# Reshaping a minibinder against a CopG family regulator

The starting design was a 64-residue minibinder directed at a CopG family transcriptional regulator from a Euryarchaeota archaeon, possibly just one domain of that protein. Every structure and binding outcome described here was computed rather than measured.

Target sequence: MATKKGNRTEHENPTFRLDISILDAIRRDSADEGLSANNLANRQLERYTEWDRLESKFGFMTLRDRMFRDMLARVSPDDLAALGREQGPIEATEYMLLRWKAISLPNFVRFVKNYAKFATQFELQHHVGEEHELVLVHSLGENWSVYLEAFMLAALERVFGIEAGSERTDESVVLTFPDVGVPASQGAE

Starting binder sequence: MRYPEELTYEDAAELLIAEENGELPEEYKDLVEAIKIFLKRQLERNIFDIDDEELREMIKELIK

A model of the two together, with the target as the first chain:
């Protein structure tokens, strides 16, 4: 079971005994998407290891995006900003401690990436130059942008003491903050 | 603006002890509040996930 040393991409070919109906669905769907069956399966297993197995600990549930958008539209922007400011530090702290057992700026960025990748609340573009730039793009309406901006700013301020810059549109939030004191030399624990 | 480099459960326990002793620096007040909310939720939901048994029991006592 040891991972082989020296491979550029560390892969193994395990054997799974799966129901034929599951395999047929994966083969059909991967072909429709232009992916190999292995790529689709691996993507779903990654979702399980990085998200789904933690779902009960985080209290996530599945909602239709139309219903969520309609609910958001009925809440005042001021109430959403207040909720975001309250929840940002709590949610980010919870995720980082549960997933990686440590609070750090690199783990905060990983938290945002995981939300984008698995919760589909927004799509993420991350640019690193002199500062971090996170561009969050979504289709959930202006009120979602209000909540997201408040959430992220409060998390950065109250967890890390960072005053981030932000810009907001009806469908996006851009965050900028310094890349300070986060050495890659320690690696993940 | 300062930020913590990395804060583990051991570091969180030290901050909680400092708070109990009235010695918590002001800049950690919001962070410690967020940590306490998280830890109390884990305890209430019976999902307290700290591998070190001695540390786990110490933290449970600090947040009661």
């Amino acid at each position: 079971m040891a991972t082989k040393k020296g491979n550029r991409t560390e892969h193994e070919n395990p054997t799974f005994r799966l129901d034929i109906s599951i395999l047929d669905a994966i083969r059909r769907d991967s072909a429709d998407e232009g992916l190999s069956a292995n790529n689709l399966a691996n993507r779903q297993l990654e979702r399980y290891t990085e998200w789904d197995r933690l779902e009960s600990k985080f209290g996530f549930m599945t909602l239709r995006d139309r219903m969520f958008r309609d609910m958001l539209a009925r809440v005042s922007p001021d109430d959403l900003a207040a909720l975001g400011r309250e929840q940002g530090p709590i949610e980010a702290t919870e995720y980082m401690l549960l997933r990686w057992k440590a609070i750090s700026l690199p783990n905060f960025v990983r938290f945002v990436k995981n939300y984008a990748k698995f919760a589909t609340q927004f799509e993420l573009q991350h640019h690193v130059g002199e500062e971090h730039e996170l561009v969050l793009v979504h289709s959930l309406g202006e009120n979602w942008s209000v909540y997201l901006e408040a959430f992220m700013l409060a998390a950065l301020e109250r967890v890390f003491g960072i005053e981030a810059g932000s810009e907001r549109t009806d469908e996006s939030v851009v965050l900028t903050f310094p890349d300070v004191g986060v050495p890659a030399s320690q690696g993940a624990e | 603006m300062r930020y913590p480099e990395e804060l583990t459960y051991e570091d969180a326990a030290e901050l909680l002890i400092a708070e109990e002793n009235g010695e918590l620096p002001e800049e950690y007040k919001d962070l410690v509040e967020a940590i306490k909310i998280f830890l109390k939720r884990q305890l209430e939901r019976n999902i307290f996930d700290i591998d070190d048994e001695e540390l786990r029991e110490m933290i449970k006592e600090l947040i009661k």

The binder's second helix lay along a target helix, with Ala34, Ile37 and Phe38 against the target's Ile90, Thr93, Glu94, Leu97 and Leu98. Binder Asp30 and Arg41 formed salt bridges with target Arg158 and Glu94, respectively. In the binder's N-terminal loop, Leu7 made a backbone-to-backbone hydrogen bond with target Ile103. Binder Tyr9 hydrogen-bonded to the backbone of target Leu97 and rested on target Lys101, which also paired with binder Asp49 and Asp51.

## Round 1: positions 30 and 31

Valine in place of Asp30, with asparagine in place of Leu31, was predicted to hurt binding badly. The variant had no reliable placement on the target. Binder Asp30 had paired with target Arg158, and Leu31 had covered target Val159. Losing the charge or making a hydrophobic contact polar could each have been responsible. The starting design remained the running best.

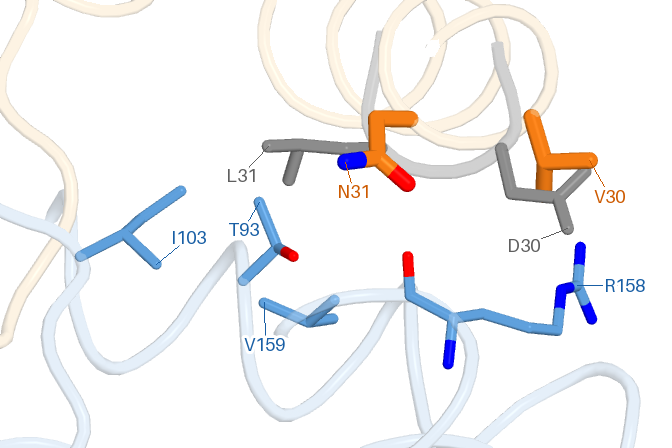
Valine and asparagine in place of Asp30 and Leu31, overlaid on the earlier pose near target Arg158 and Val159, with old side chains gray, new ones orange and target residues blue. Dashes in these pictures mark polar contacts in a single prediction; the text counts only contacts that most of the models share.

## Round 2: positions 3 and 38

With leucine in place of Tyr3 and tryptophan in place of Phe38, the variant was expected to bind far less strongly than the running best. Again no dependable pose emerged. Binder Tyr3 had leaned on target Phe160, and Phe38 on target Glu94, Leu97 and Leu98. The larger indole may have crowded that helix, though the substitutions were not separated.

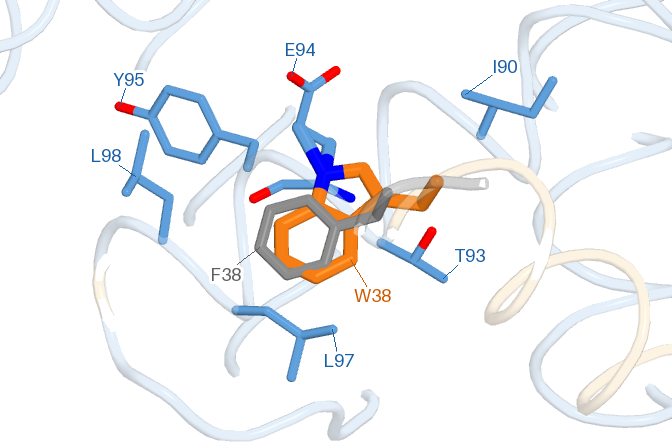
Tryptophan in place of Phe38, near target Glu94, Leu97 and Leu98.

## Round 3: position 8

Tyrosine in place of Thr8 sent predicted binding downward. The binder's loop threonine had only grazed target Lys101 and Ala102. The ring settled on Ala102, while binder Glu6 lost its contact there and Asp51 its salt bridge to Lys101. The tyrosine may have displaced a neighbour, and new polar contacts from binder Arg41 and Gln42 did not compensate.

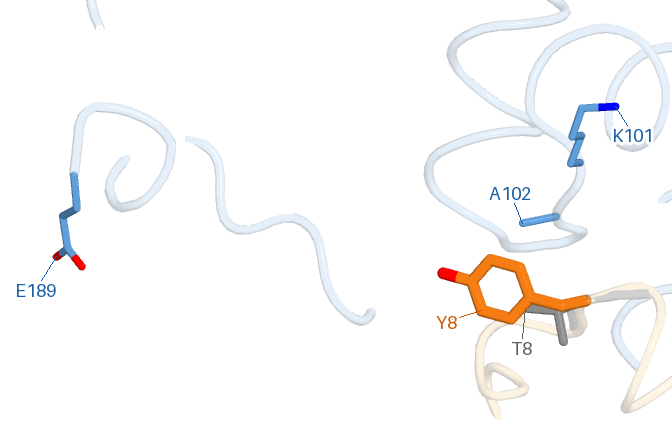
Tyrosine in place of Thr8, beside target Lys101 and Ala102.

## Round 4: position 7

Isoleucine in place of Leu7 appeared to help binding in the prediction, and this variant became the running best. The backbone hydrogen bond to target Ile103 survived, although side-chain packing there did not. Binder Arg41 gained a salt bridge to target Glu91, and Asp51 lost its own to target Lys101. These contacts hardly explained the gain; perhaps a β-branched residue suited the extended backbone.

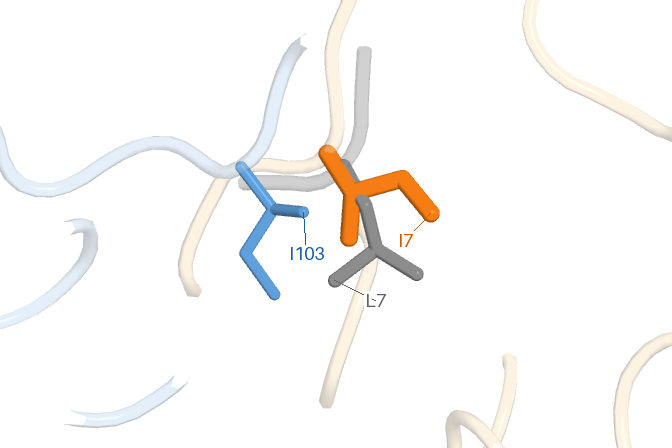
Isoleucine in place of Leu7, next to target Ile103.

## Round 5: position 37

The variant with valine in place of Ile37 was computed to bind about as strongly as the running best. Both side chains reached target Ile90 from the second helix, so the extra carbon seemed dispensable. Isoleucine stayed.

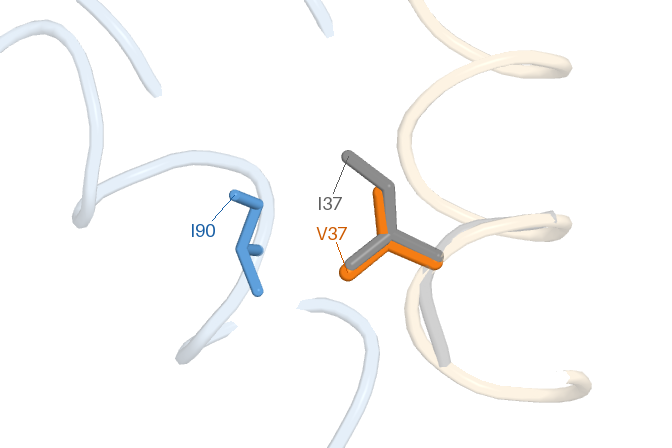
Valine in place of Ile37, next to target Ile90.

## Round 6: position 41

For tyrosine in place of Arg41, predicted binding fell steeply. The binder's arginine had bridged to target Glu91 and Glu94, whereas tyrosine merely brushed Glu94. A rigid, neutral ring was probably a poor replacement for a flexible cation facing this acidic patch.

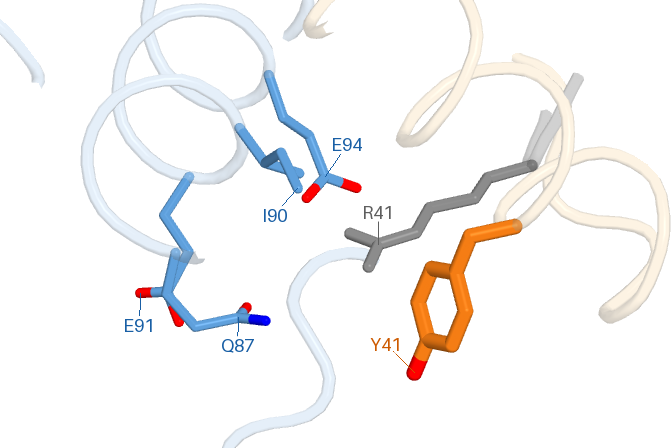
Tyrosine in place of Arg41, near target Glu91 and Glu94.

## Round 7: positions 2 and 7

Histidine in place of Arg2, with glutamate in place of Ile7, looked very damaging to modelled binding. The complex could not be placed with confidence. Binder Arg2 had only skimmed the target around Phe160, while Ile7 had hydrogen-bonded to target Ile103. A charge beside that hydrophobic residue was the likelier culprit, but it was never tested alone.

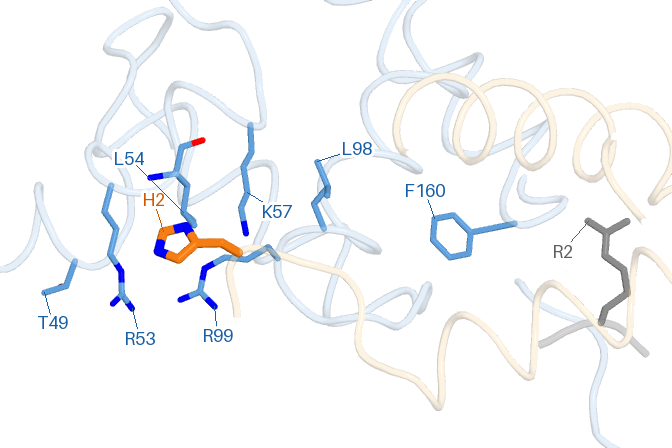
Histidine in place of Arg2, overlaid on the earlier pose near target Arg53, Lys57 and Phe160.

## Round 8: position 5

With threonine in place of Glu5, the variant was predicted to bind much like the running best. Either loop residue made only glancing contact around target Ser104, so little seemed to depend on it. Glutamate was retained.

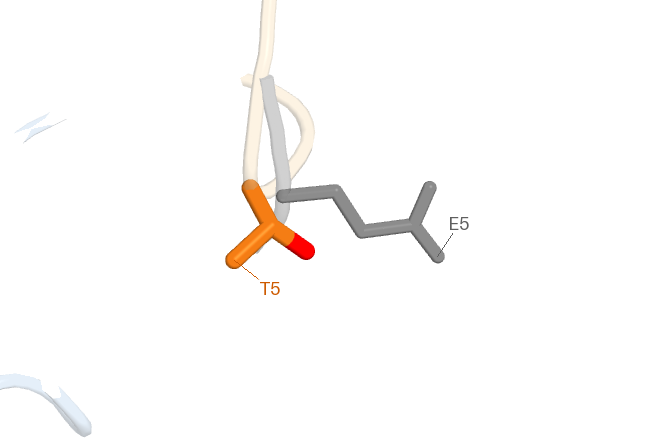
Threonine in place of Glu5, with no target residue close enough to draw.

## Round 9: positions 4 and 34

Asparagine in place of Pro4, with isoleucine in place of Ala34, moved predicted binding upward, and both were carried forward. Binder Ile34 kept alanine's contacts with target Pro89 and Thr93 and also reached Arg158, plausibly filling spare room. Asn4 made no lasting contact, but removing proline may have freed the loop, since binder Met1 now lay on target Ile103 and Phe160. Neither substitution could be credited alone, and the gain came despite binder Arg41 losing its salt bridges.

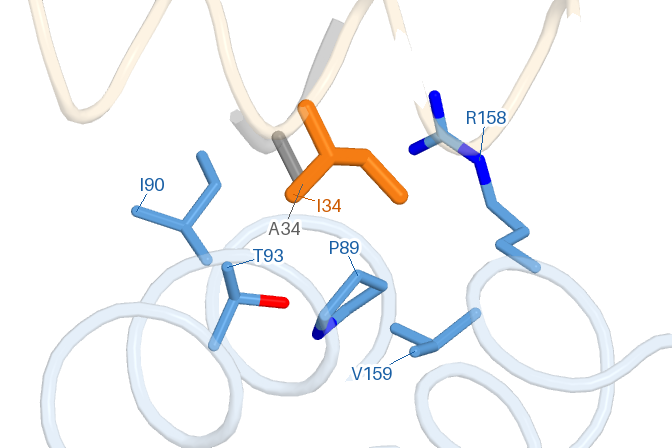
Isoleucine in place of Ala34, among target Pro89, Thr93 and Arg158.

## Round 10: positions 31 and 38

Tyrosine in place of Leu31, with leucine in place of Phe38, was predicted to impair binding severely. Binder Tyr31 still met target Val159, while Leu38 traded target Leu98 for Thr93. The binder's N-terminus rearranged, and Asp30 stopped packing against target Arg158. A bulky ring at 31 may have disturbed that corner, but the leucine could also have contributed.

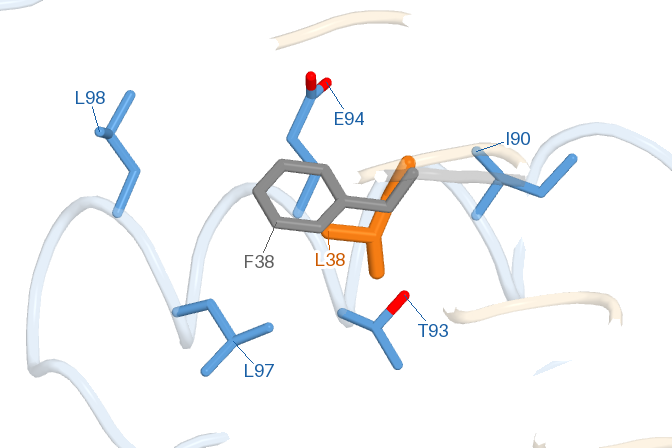
Leucine in place of Phe38, near target Thr93, Glu94 and Leu97.

## Round 11: position 8

The variant carrying asparagine in place of Thr8 was expected to bind about as well as the running best. Like threonine, it only grazed target Lys101 and Ala102, suggesting that a small polar residue was tolerated where tyrosine was not. Threonine stayed.

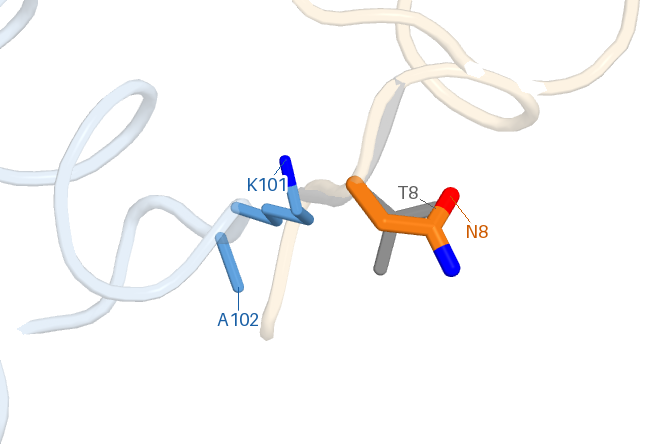
Asparagine in place of Thr8, beside target Lys101 and Ala102.

## Round 12: positions 7 and 38

Leucine in place of Ile7, with methionine in place of Phe38, moved predicted binding in neither direction. Binder Leu7 packed on target Ile103 again, and Met38 shifted from target Leu98 toward Thr93. Since leucine had done worse than isoleucine at 7, methionine may have offset a loss. Neither substitution was kept.

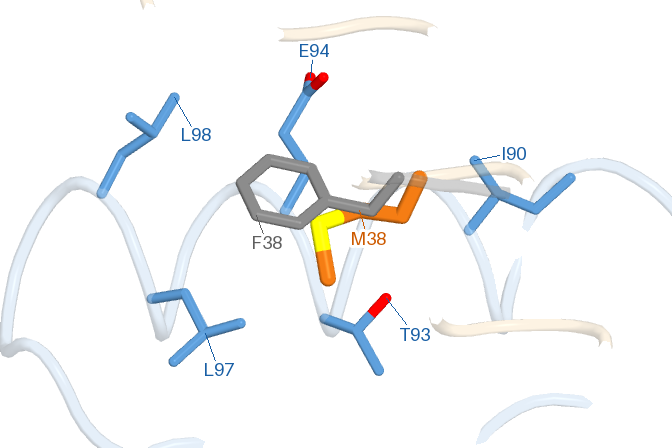
Methionine in place of Phe38, near target Thr93, Glu94 and Leu97.

## Round 13: position 49

Tryptophan in place of Asp49 seemed, by the prediction, to hurt binding. The binder's loop aspartate had formed salt bridges with target Lys57 and Lys101, plus a backbone hydrogen bond to the latter. Tryptophan gave these up to rest on target Leu98, apparently a poor exchange beside positively charged residues.

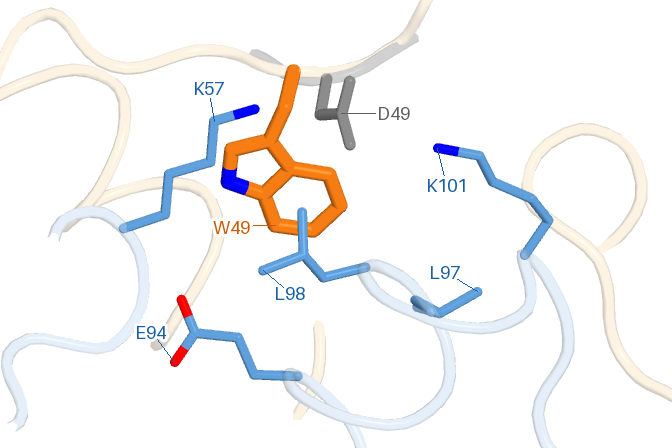
Tryptophan in place of Asp49, near target Lys57, Leu98 and Lys101.

## Round 14: position 34

With histidine in place of Ile34, the variant was computed to bind about as strongly as the running best. The ring preserved contacts with target Pro89, Thr93 and Arg158 and added Ile90, so this site seemed to accept some polarity. Isoleucine was retained.

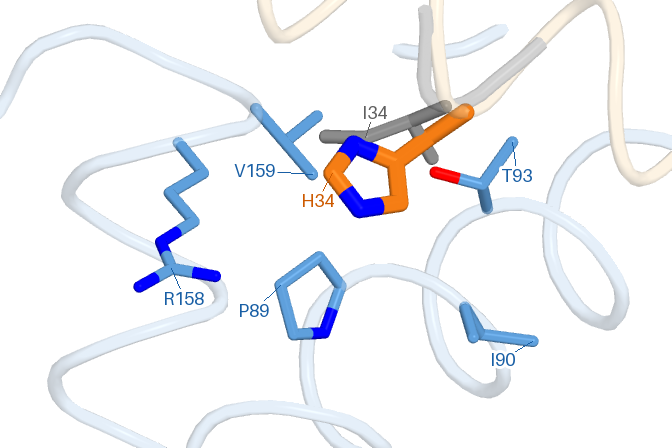
Histidine in place of Ile34, among target Pro89, Ile90, Thr93 and Arg158.

## Round 15: positions 4 and 45

For isoleucine in place of Asn4, with tyrosine in place of Arg45, predicted binding declined. Binder Ile4 scarcely reached target Val159 and Phe160, and Met1 lost its packing. Tyr45 found no steady partner where arginine had paired with target Glu94. Either the shifted loop or the missing charge could have explained the loss.

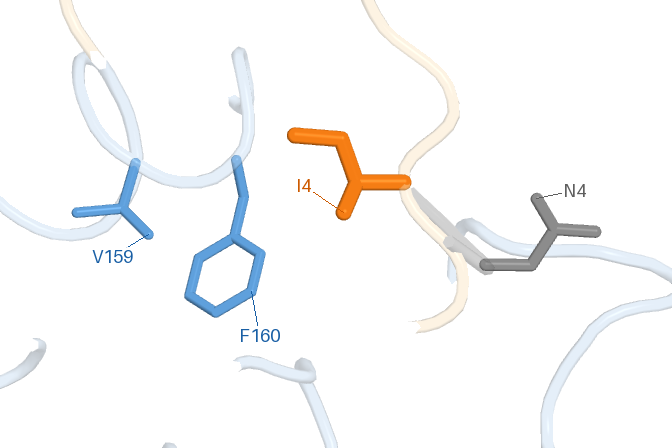
Isoleucine in place of Asn4, near target Val159 and Phe160, with the old binder overlaid on the new pose.

## Round 16: positions 34 and 38

Methionine in place of Ile34, with leucine in place of Phe38, was predicted to weaken binding. Binder Met34 left target Thr93 for Val159, and Leu38 again exchanged target Leu98 for Thr93. Both variants containing Leu38 had now lost ground, but each carried another substitution, so the blame stayed uncertain.

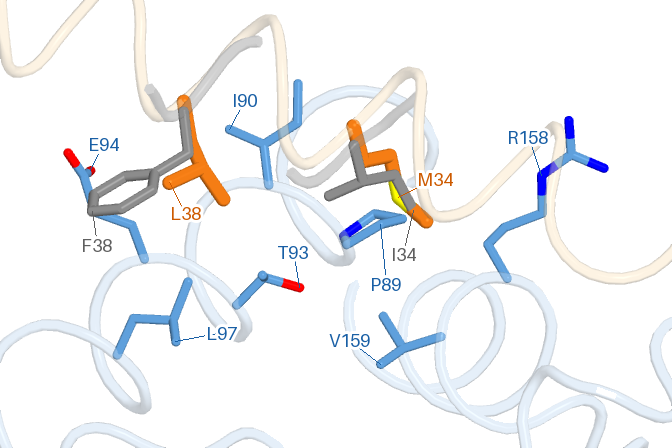
Methionine and leucine in place of Ile34 and Phe38, near target Pro89, Thr93, Leu97 and Val159.

## Round 17: position 38

The variant with valine in place of Phe38 was expected to bind more strongly than the running best, and replaced it. Valine kept target Glu94 but left Leu97 and Leu98 for Ile90 and Thr93. Binder Arg45 gained a hydrogen bond to the backbone of target Lys57, and binder Ile47 packed against that lysine. The compact side chain may have let the helices seat better.

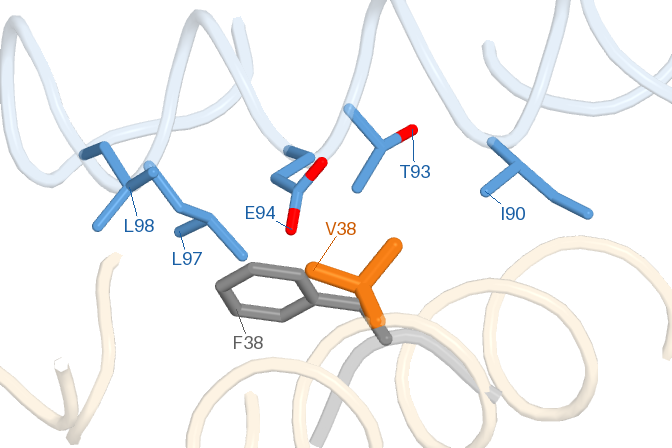
Valine in place of Phe38, near target Ile90, Thr93 and Glu94.

## Round 18: position 14

Lysine in place of Glu14 left predicted binding essentially level. Neither residue, on the binder's first helix, made sustained contact with the target, which probably explained why reversing the charge mattered so little. Glutamate stayed.

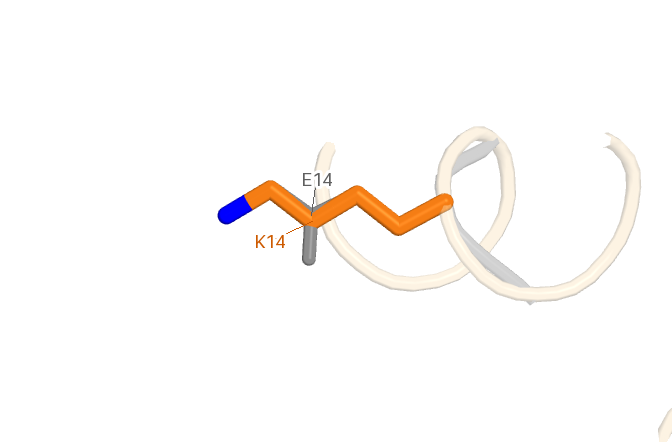
Lysine in place of Glu14, with no target residue close enough to draw.

## What the target wants from a binder

The best design overall came from round 17, with asparagine in place of Pro4, isoleucine in place of Leu7 and of Ala34, and valine in place of Phe38. It was predicted to bind far better than the start, with a confidently modelled interface.

Final binder sequence: MRYNEEITYEDAAELLIAEENGELPEEYKDLVEIIKIVLKRQLERNIFDIDDEELREMIKELIK

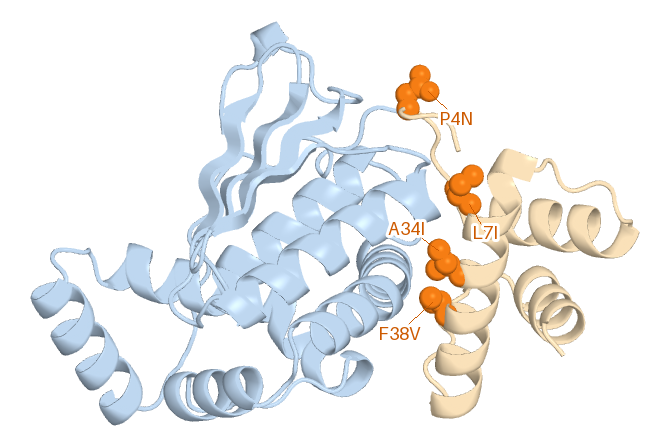
The final complex, with the target pale blue, the binder pale orange and side chains that differ from the start as orange spheres.

The predictions favored a hydrophobic stripe on the binder's second helix: compact valine at 38 against target Ile90 and Thr93, isoleucine or histidine at 34 reaching target Pro89 and Arg158, and isoleucine or valine at 37. Leucine at 31 covered target Val159. Around that stripe they favored complementary charges, with Arg41 facing target Glu91 and Glu94 and Asp49 facing target Lys101. In the N-terminal loop, they favored isoleucine at 7, hydrogen-bonded through its backbone to target Ile103, and a small polar residue at 8. Binder Tyr9 kept its hold on target Leu97 and Lys101 but was never varied, while positions 5 and 14 tolerated the changes tried.

The predictions disfavored large aromatics at 8, 41 and 49. Less certainly, because these came in pairs, they argued against a charge at 7, asparagine or tyrosine at 31, tryptophan or leucine at 38, and removing the charge at 30 or 45.